Q: What surface of the target does this binder cover?

A: The target is a DUF6415 family natural product biosynthesis protein from Streptomyces, possibly one domain of it. An 86-residue minibinder lays two helices across its N-terminal stretch and a largely hydrophobic helical face edged by charged residues. Structures and verdicts on binding alike are computed rather than measured.

Q: Here are the sequences.

Target: MNGTSLETQGLPLAPVTVRAAAAWFIAQPTLPRHGTVKGFEADFRKVLDALIPRAEELAAALPTDDVTAKVALAGVRKARQRLDEPEAAGLHGEVERVKQIARSVIAMCNHYDSLSGVRTCLLCDKPIEDSDAWEHYQQAGLTGGPAQPGRVHVACARTVRRP

Starting binder: SDDDEILIEKLVFLLNMIQRMIPMNRGKDDKDVEKFARRMLRDFLKGNKKLEKKLMKVVKKFIKKGSGFESNRTLRKILKKAVKDN

Predicted structure:
């Protein structure tokens, strides 16, 4: 569970908070003033500067052929590419450039969660916290979902099985 | 105390982001920024309702002031007092 400020050492804010702010920025329909765009860019750069090394450290602890690690490292490469993009000639271009950086913030938050072992219950779509009782679950045909292995809260599994 | 300093640094970052959102919301309902800020603070402070209430008073002052920005020094002073009192 990412949610407390003190449990996200080295990050400016918890991933859930940073992701929400980046999504908010992307969704805004109006063009902000140049100084506001540069302020958000600085914020997003600070986030990526902290997240990228953390993601690389977590990926390095996994096998070289691990799919989650490969996907996360591809995200790191994209984020660095976007951080290296030159300033655009005008405000519209700068807003779009910073929106791409914000998209990398969201992506890197998602990769960090995946590398950190954050898992979502297949039945309720809420996070499975370290203290939660969970079990392996394979949902095939009984609820109309695809046959995929995953995790569910024990309480959620009991609800499905009760009738 | 070291945990308090970490918290203050993160709150400065959060409050600066909130301050930047205010001018982007020009011509919209100020309640949209206030609601978003409250959600961010609530998630960050994890049930410390007294501190959340104090910091929402600060956010409401930012909204009333408009495009003016408080310096990091001022934010740290406000936050040190609010955190110490809780």
């Amino acid at each position: 569970m990412n949610g407390t400020s003190l449990e996200t050492q080295g990050l400016p804010l918890a991933p859930v908070t940073v992701r929400a702010a980046a999504a908010w920025f992307i969704a805004q329909p109006t063009l902000p003033r140049h100084g506001t765009v540069k302020g958000f860019e600085a914020d997003f750069r600070k986030v990526l500067d902290a997240l990228i090394p953390r993601a690389e450290e977590l990926a390095a602890a996994l096998p070289t052929d691990d799919v989650t690690a490969k996907v996360a490292l591809a995200g790191v490469r994209k984020a660095r590419q976007r951080l290296d993009e030159p300033e655009a000639a005008g405000l519209h271009g700068e807003v779009e450039r910073v929106k791409q950086i914000a998209r990398s913030v969201i992506a890197m938050c998602n990769h960090y969660d995946s590398l950190s072992g954050v898992r979502t219950c297949l039945l309720c779509d809420k996070p499975i916290e370290d203290s939660d009782a969970w079990e392996h679950y394979q949902q095939a045909g009984l609820t109309g979902g695809p046959a995929q292995p995953g995790r569910v809260h024990v309480a959620c599994a009991r609800t499905v099985r009760r009738p | 105390s070291d945990d308090d300093e970490i918290l203050i640094e993160k709150l400065v970052f959060l409050l600066n982001m909130i301050q930047r959102m205010i001018p982007m919301n020009r011509g919209k309902d100020d309640k949209d920024v206030e609601k978003f800020a409250r959600r961010m603070l609530r998630d960050f402070l994890k049930g410390n309702k007294k501190l959340e209430k104090k910091l929402m008073k600060v956010v409401k002052k930012f909204i009333k002031k408009g495009s003016g920005f408080e310096s990091n020094r001022t934010l740290r002073k406000i936050l040190k007092k609010a955190v110490k009192d809780n």

The first mutant is I6M+M21F, in the binder's first helix. I6 grazes target L6, and M21 rests against target A21 and W24. Does it bind more or less avidly?

A: Less avidly, the predictions suggest. F21 adds target F40, but M6 has no steady partner and binder K28 loses target Q28 and P29. The rigid ring may fit less well than flexible methionine, though either mutation could be responsible.

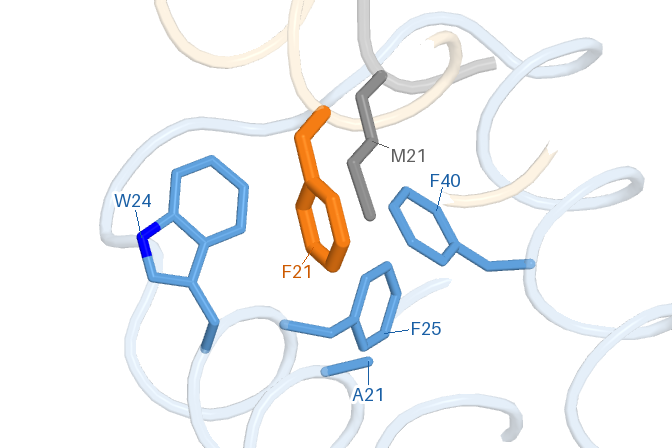
M21F beside target A21, W24, F25 and F40, with the old side chain gray, the new one orange and target residues blue. Here and below, any dashes link polar atoms that lie close in one sampled model; the discussion ignores those that don't recur across predictions.

Q: Binder F13 nestles among target P12, L13, D43, K46 and V47. Is F13H+M21W something I'd regret ordering?

A: Probably; predicted binding gets much worse, and the binder cannot be placed reliably. Polar histidine may suit that pocket poorly, and tryptophan may crowd position 21.

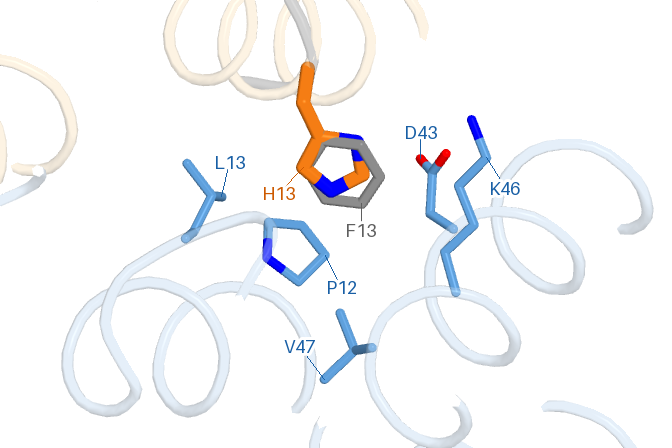
F13H laid onto the baseline pose, near target P12, L13, D43, K46 and V47.

Q: Binder R20 lies along target G39 and F40 and salt-bridges target D43. Binder M24 touches target W24, F25, Q28, T30, P32, T36 and F40. True or false: R20Q+M24F weakens binding.

A: True, it is predicted to be far weaker, with no trustworthy pose. Glutamine cannot form the salt bridge, a plausible cause, but the effect of F24 cannot be separated.

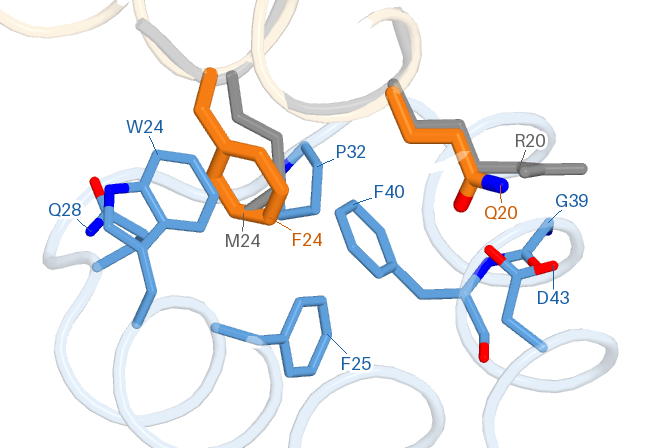
R20Q+M24F laid onto the baseline pose, near target W24, F25, F40 and D43.

Q: Binder N25, ending the first helix, has no steady partner. Which way does N25V move binding?

A: Upward in the model, so it becomes the baseline. V25 meets target W24, and binder D32 hydrogen-bonds to that tryptophan, although binder K28 lets go of the target. Covering the ring with a small nonpolar side chain probably helps.

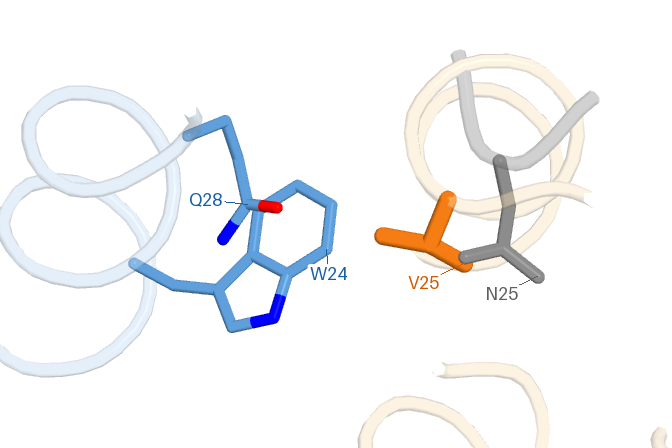
N25V beside target W24 and Q28.

Q: Binder M24 fills its aromatic-lined pocket, while second-helix F44 and loop residue S67 have no steady contacts in this baseline. Would you expect M24W+F44Q+S67D to destabilise the complex?

A: No, the complex is predicted to be stabilised, and all three carry forward. Binder W24 keeps the pocket contacts, adds target L31 and hydrogen-bonds to target T30. Q44 hydrogen-bonds to target T17, while D67 stays unengaged. Fuller packing and the new polar bonds may both contribute.

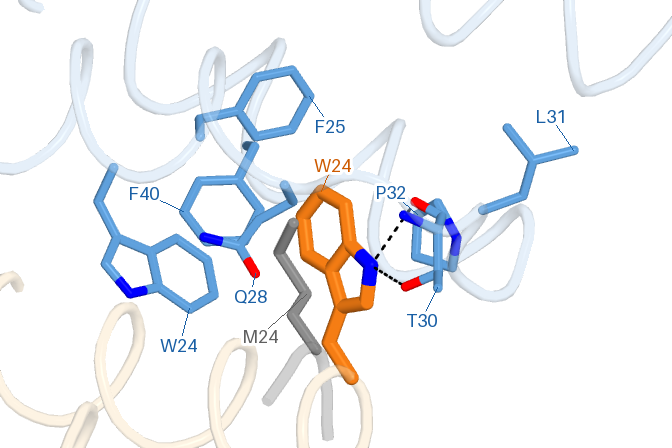
M24W among target W24, F25, T30, L31, P32 and F40.

Q: Binder M21 now touches target W24 and F40; loop residue F69 has no lasting contact. After M21Q+F69Y, is binding more or less avid?

A: Much less avid, by prediction. Q21 loses target F40, and Y69 finds no partner. An amide is probably a poor substitute for methionine between aromatic rings.

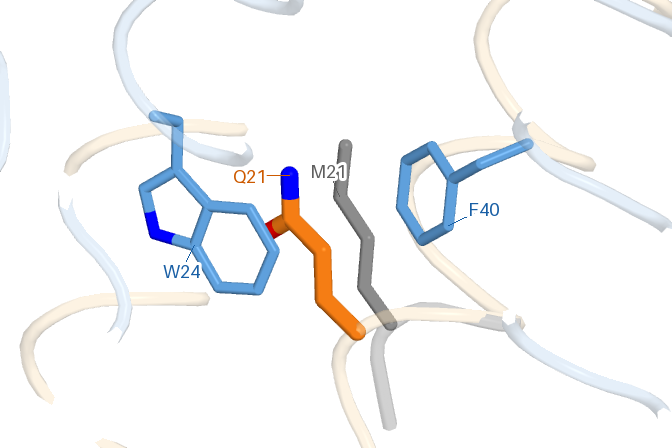
M21Q beside target W24 and F40.

Q: Binder F13 still occupies the pocket by target P12 and L13, and loop residue K46 brushes target E7. Would I regret F13H+K46R?

A: Probably; expected binding falls sharply and the pose becomes uncertain. Both F13H mutants behave this way, which points to a need for phenylalanine's nonpolar ring without isolating it.

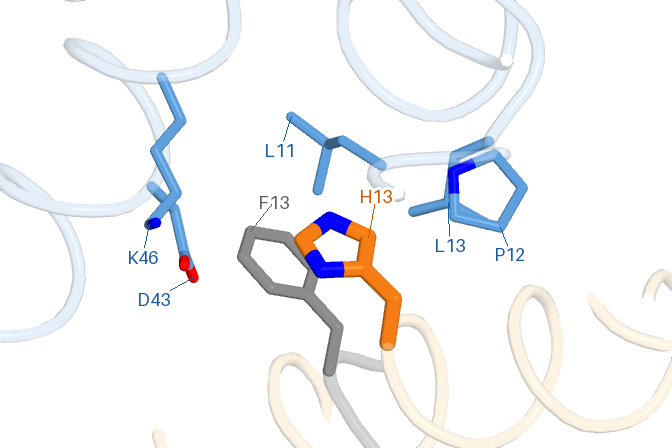
F13H near target L11, P12, L13, D43 and K46.

Q: Binder K10 hydrogen-bonds to the backbone of target E7, and binder D43 only skims target V16 and T17. True or false: K10Q+D43L makes a weaker binder.

A: False, it is modelled as stronger and becomes the baseline. Q10 hydrogen-bonds to target T8 and the backbone of target L11, and lies against target P12 and L13. L43 meets target V16. An amide can both donate and accept hydrogen bonds, and leucine suits valine, so either could help.

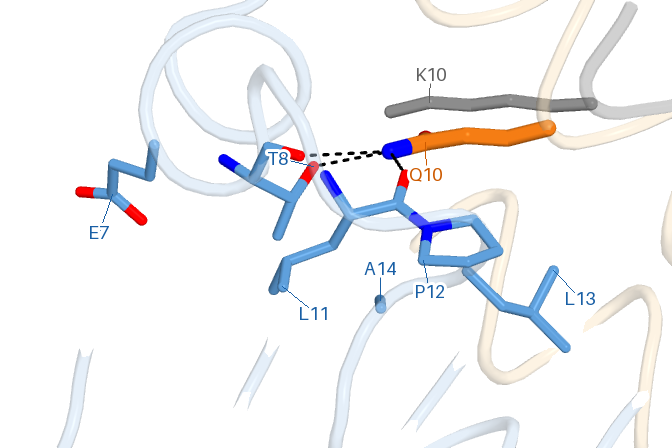
K10Q beside target E7, T8, L11, P12 and L13.

Q: Binder L14 contacts target L13 and T17; binder F36, in the second helix, contacts target A21 and W24. What direction does L14A+F36Y take binding?

A: Steeply downward in the prediction. A14 hardly reaches target L13, and Y36 keeps only target W24. Alanine likely leaves a gap, and the added hydroxyl may disturb a nonpolar patch.

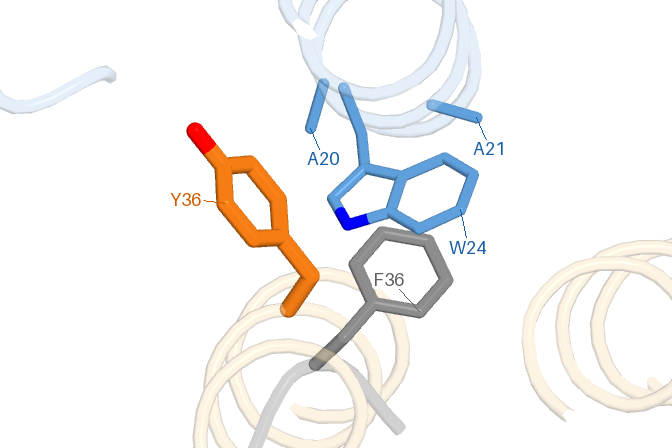
F36Y beside target A20, A21 and W24.

Q: Binder R20 retains its salt bridge to target D43, and binder M40 sits against target A21. Should R20F+M40A destabilise the complex?

A: Yes, the model has it greatly destabilised, and the pose shifts. F20 lies on target T36, G39 and F40 without the salt bridge, A40 scarcely touches target T17, and binder Q10 loses target T8. Binder D67 pairs with target R33, apparently too little to offset the lost charge and bulk.

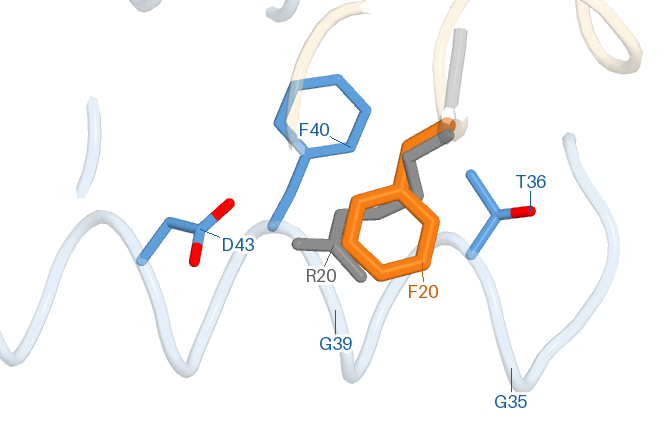
R20F beside target T36, G39, F40 and D43.

Q: Binder I6 touches target S5 and Q9, binder L43 touches target V16, and binder Q44 lies on target L13 while hydrogen-bonding to target A14 and T17. Is I6T+L43M+Q44N more or less avid?

A: Far less avid, as computed. T6 disengages, M43 keeps target V16, and N44 retains only a bond to target T17. Binder Q10 also loses its hydrogen bonds. The shorter side chains may leave the target's N-terminal stretch poorly supported.

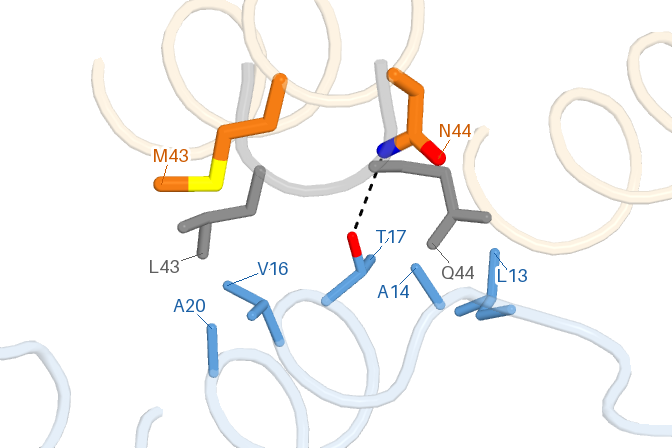
L43M+Q44N beside target L13, A14, V16, T17 and A20.

Q: Binder Q10 bonds to target T8 and L11, and binder R20 to target D43. Is Q10S+R20I an order I'd regret?

A: Probably; predicted binding is much worse, with no dependable pose. Serine likely lacks the reach, and isoleucine lacks the charge. Every R20 replacement tried fares badly, though always alongside another mutation.

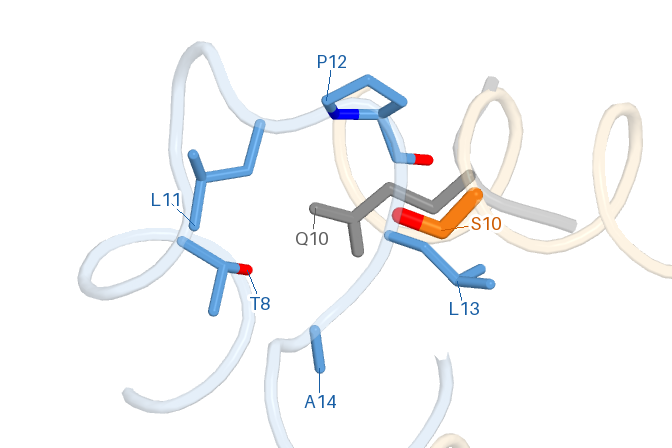
Q10S laid onto the baseline pose, near target T8, L11, P12, L13 and A14.

Q: Binder S1 has no steady partner, whereas binder Q44 engages target L13, A14 and T17. True or false: S1E+Q44N weakens binding.

A: True, it is predicted to be weaker. E1 stays free, N44 again holds only target T17, and binder Q10 loses target T8. The repeated pattern suggests asparagine is one methylene too short.

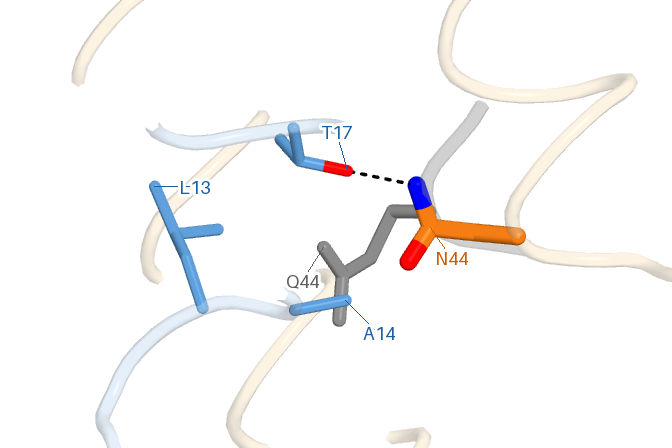
Q44N beside target L13, A14 and T17.

Q: Binder Q10 grips the target's T8–L13 stretch, and binder W24 fills its pocket and bonds to target T30. Which way does binding go with Q10K+W24M, restoring both starting residues?

A: Downward, computationally. K10 keeps just a bond to the backbone of target L11. M24 touches the same pocket but bonds to target T30 only through its own backbone. This suggests that at least one of glutamine and tryptophan matters.

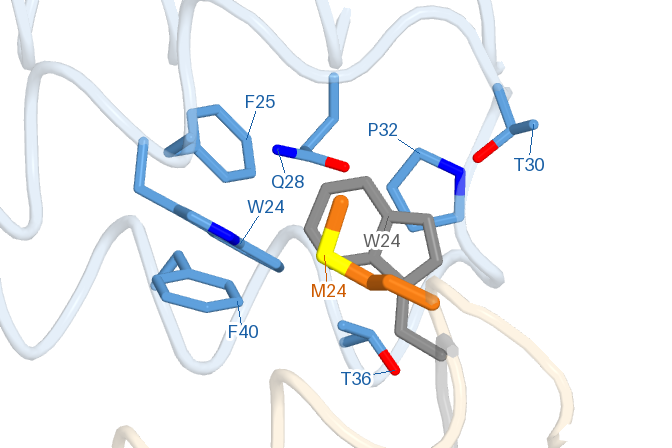
W24M among target W24, F25, Q28, T30, P32 and F40.

Q: Binder D3 touches target N2 and bonds to the backbone of target L6; binder K46 rests on target T4. Would D3L+K46S destabilise the complex?

A: No, predicted stability stays about the same, and the baseline stands. L3 leans on target L6, and S46 hydrogen-bonds to target T4. These peripheral contacts may be interchangeable, or their effects may cancel.

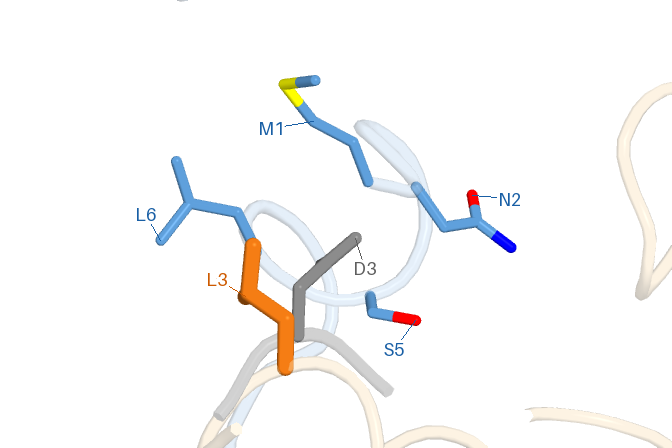
D3L beside target M1, N2, S5 and L6.

Q: Binder P23, in the first helix, has no steady contact, and binder R39, in the second, just grazes target A20. After P23E+R39K, is binding more or less avid?

A: More avid, the model indicates, and both are kept. E23 salt-bridges target R33 and hydrogen-bonds to target T36, while K39 salt-bridges target D125. These pairs plausibly outweigh binder R26 nearing the like-charged target R33 and binder W24 losing one bond. Removing proline may also favor the helix.

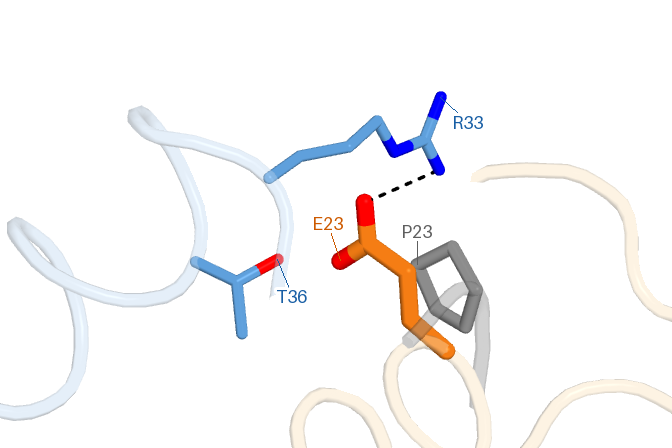
P23E beside target R33 and T36.

Q: Which design is best overall?

A: That last mutant, carrying K10Q+P23E+M24W+N25V+R39K+D43L+F44Q+S67D. It is predicted to bind far better than the start, with a confidently modelled interface.

Final binder: SDDDEILIEQLVFLLNMIQRMIEWVRGKDDKDVEKFARKMLRLQLKGNKKLEKKLMKVVKKFIKKGDGFESNRTLRKILKKAVKDN

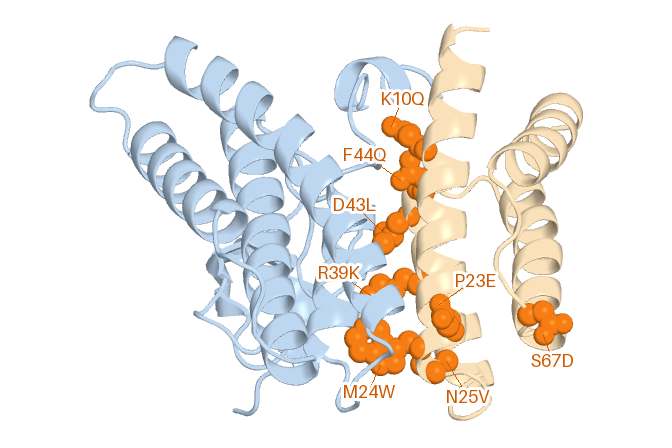
The final complex, with the target pale blue, the binder pale orange and side chains that differ from the start as orange spheres.

Q: What does this target want from a binder?

A: The predictions favor a nonpolar core: binder F13 by target P12 and L13, supported by binder L14 and M17, and binder M21, W24, V25 and F36 around target W24. Binder M40 and L43 extend it over target A21 and V16.

Around that core, they favor glutamines at binder 10 and 44, long enough to reach the target's backbone, and complementary charges: binder R20, E23 and K39 facing target D43, R33 and D125.

They disfavor polar residues at binder 13 or 21, aromatic rings at 21, losing the arginine at 20, and shortening 10, 14, 40 or 44. Only N25V appears alone, so the other preferences are inferred from combined mutations.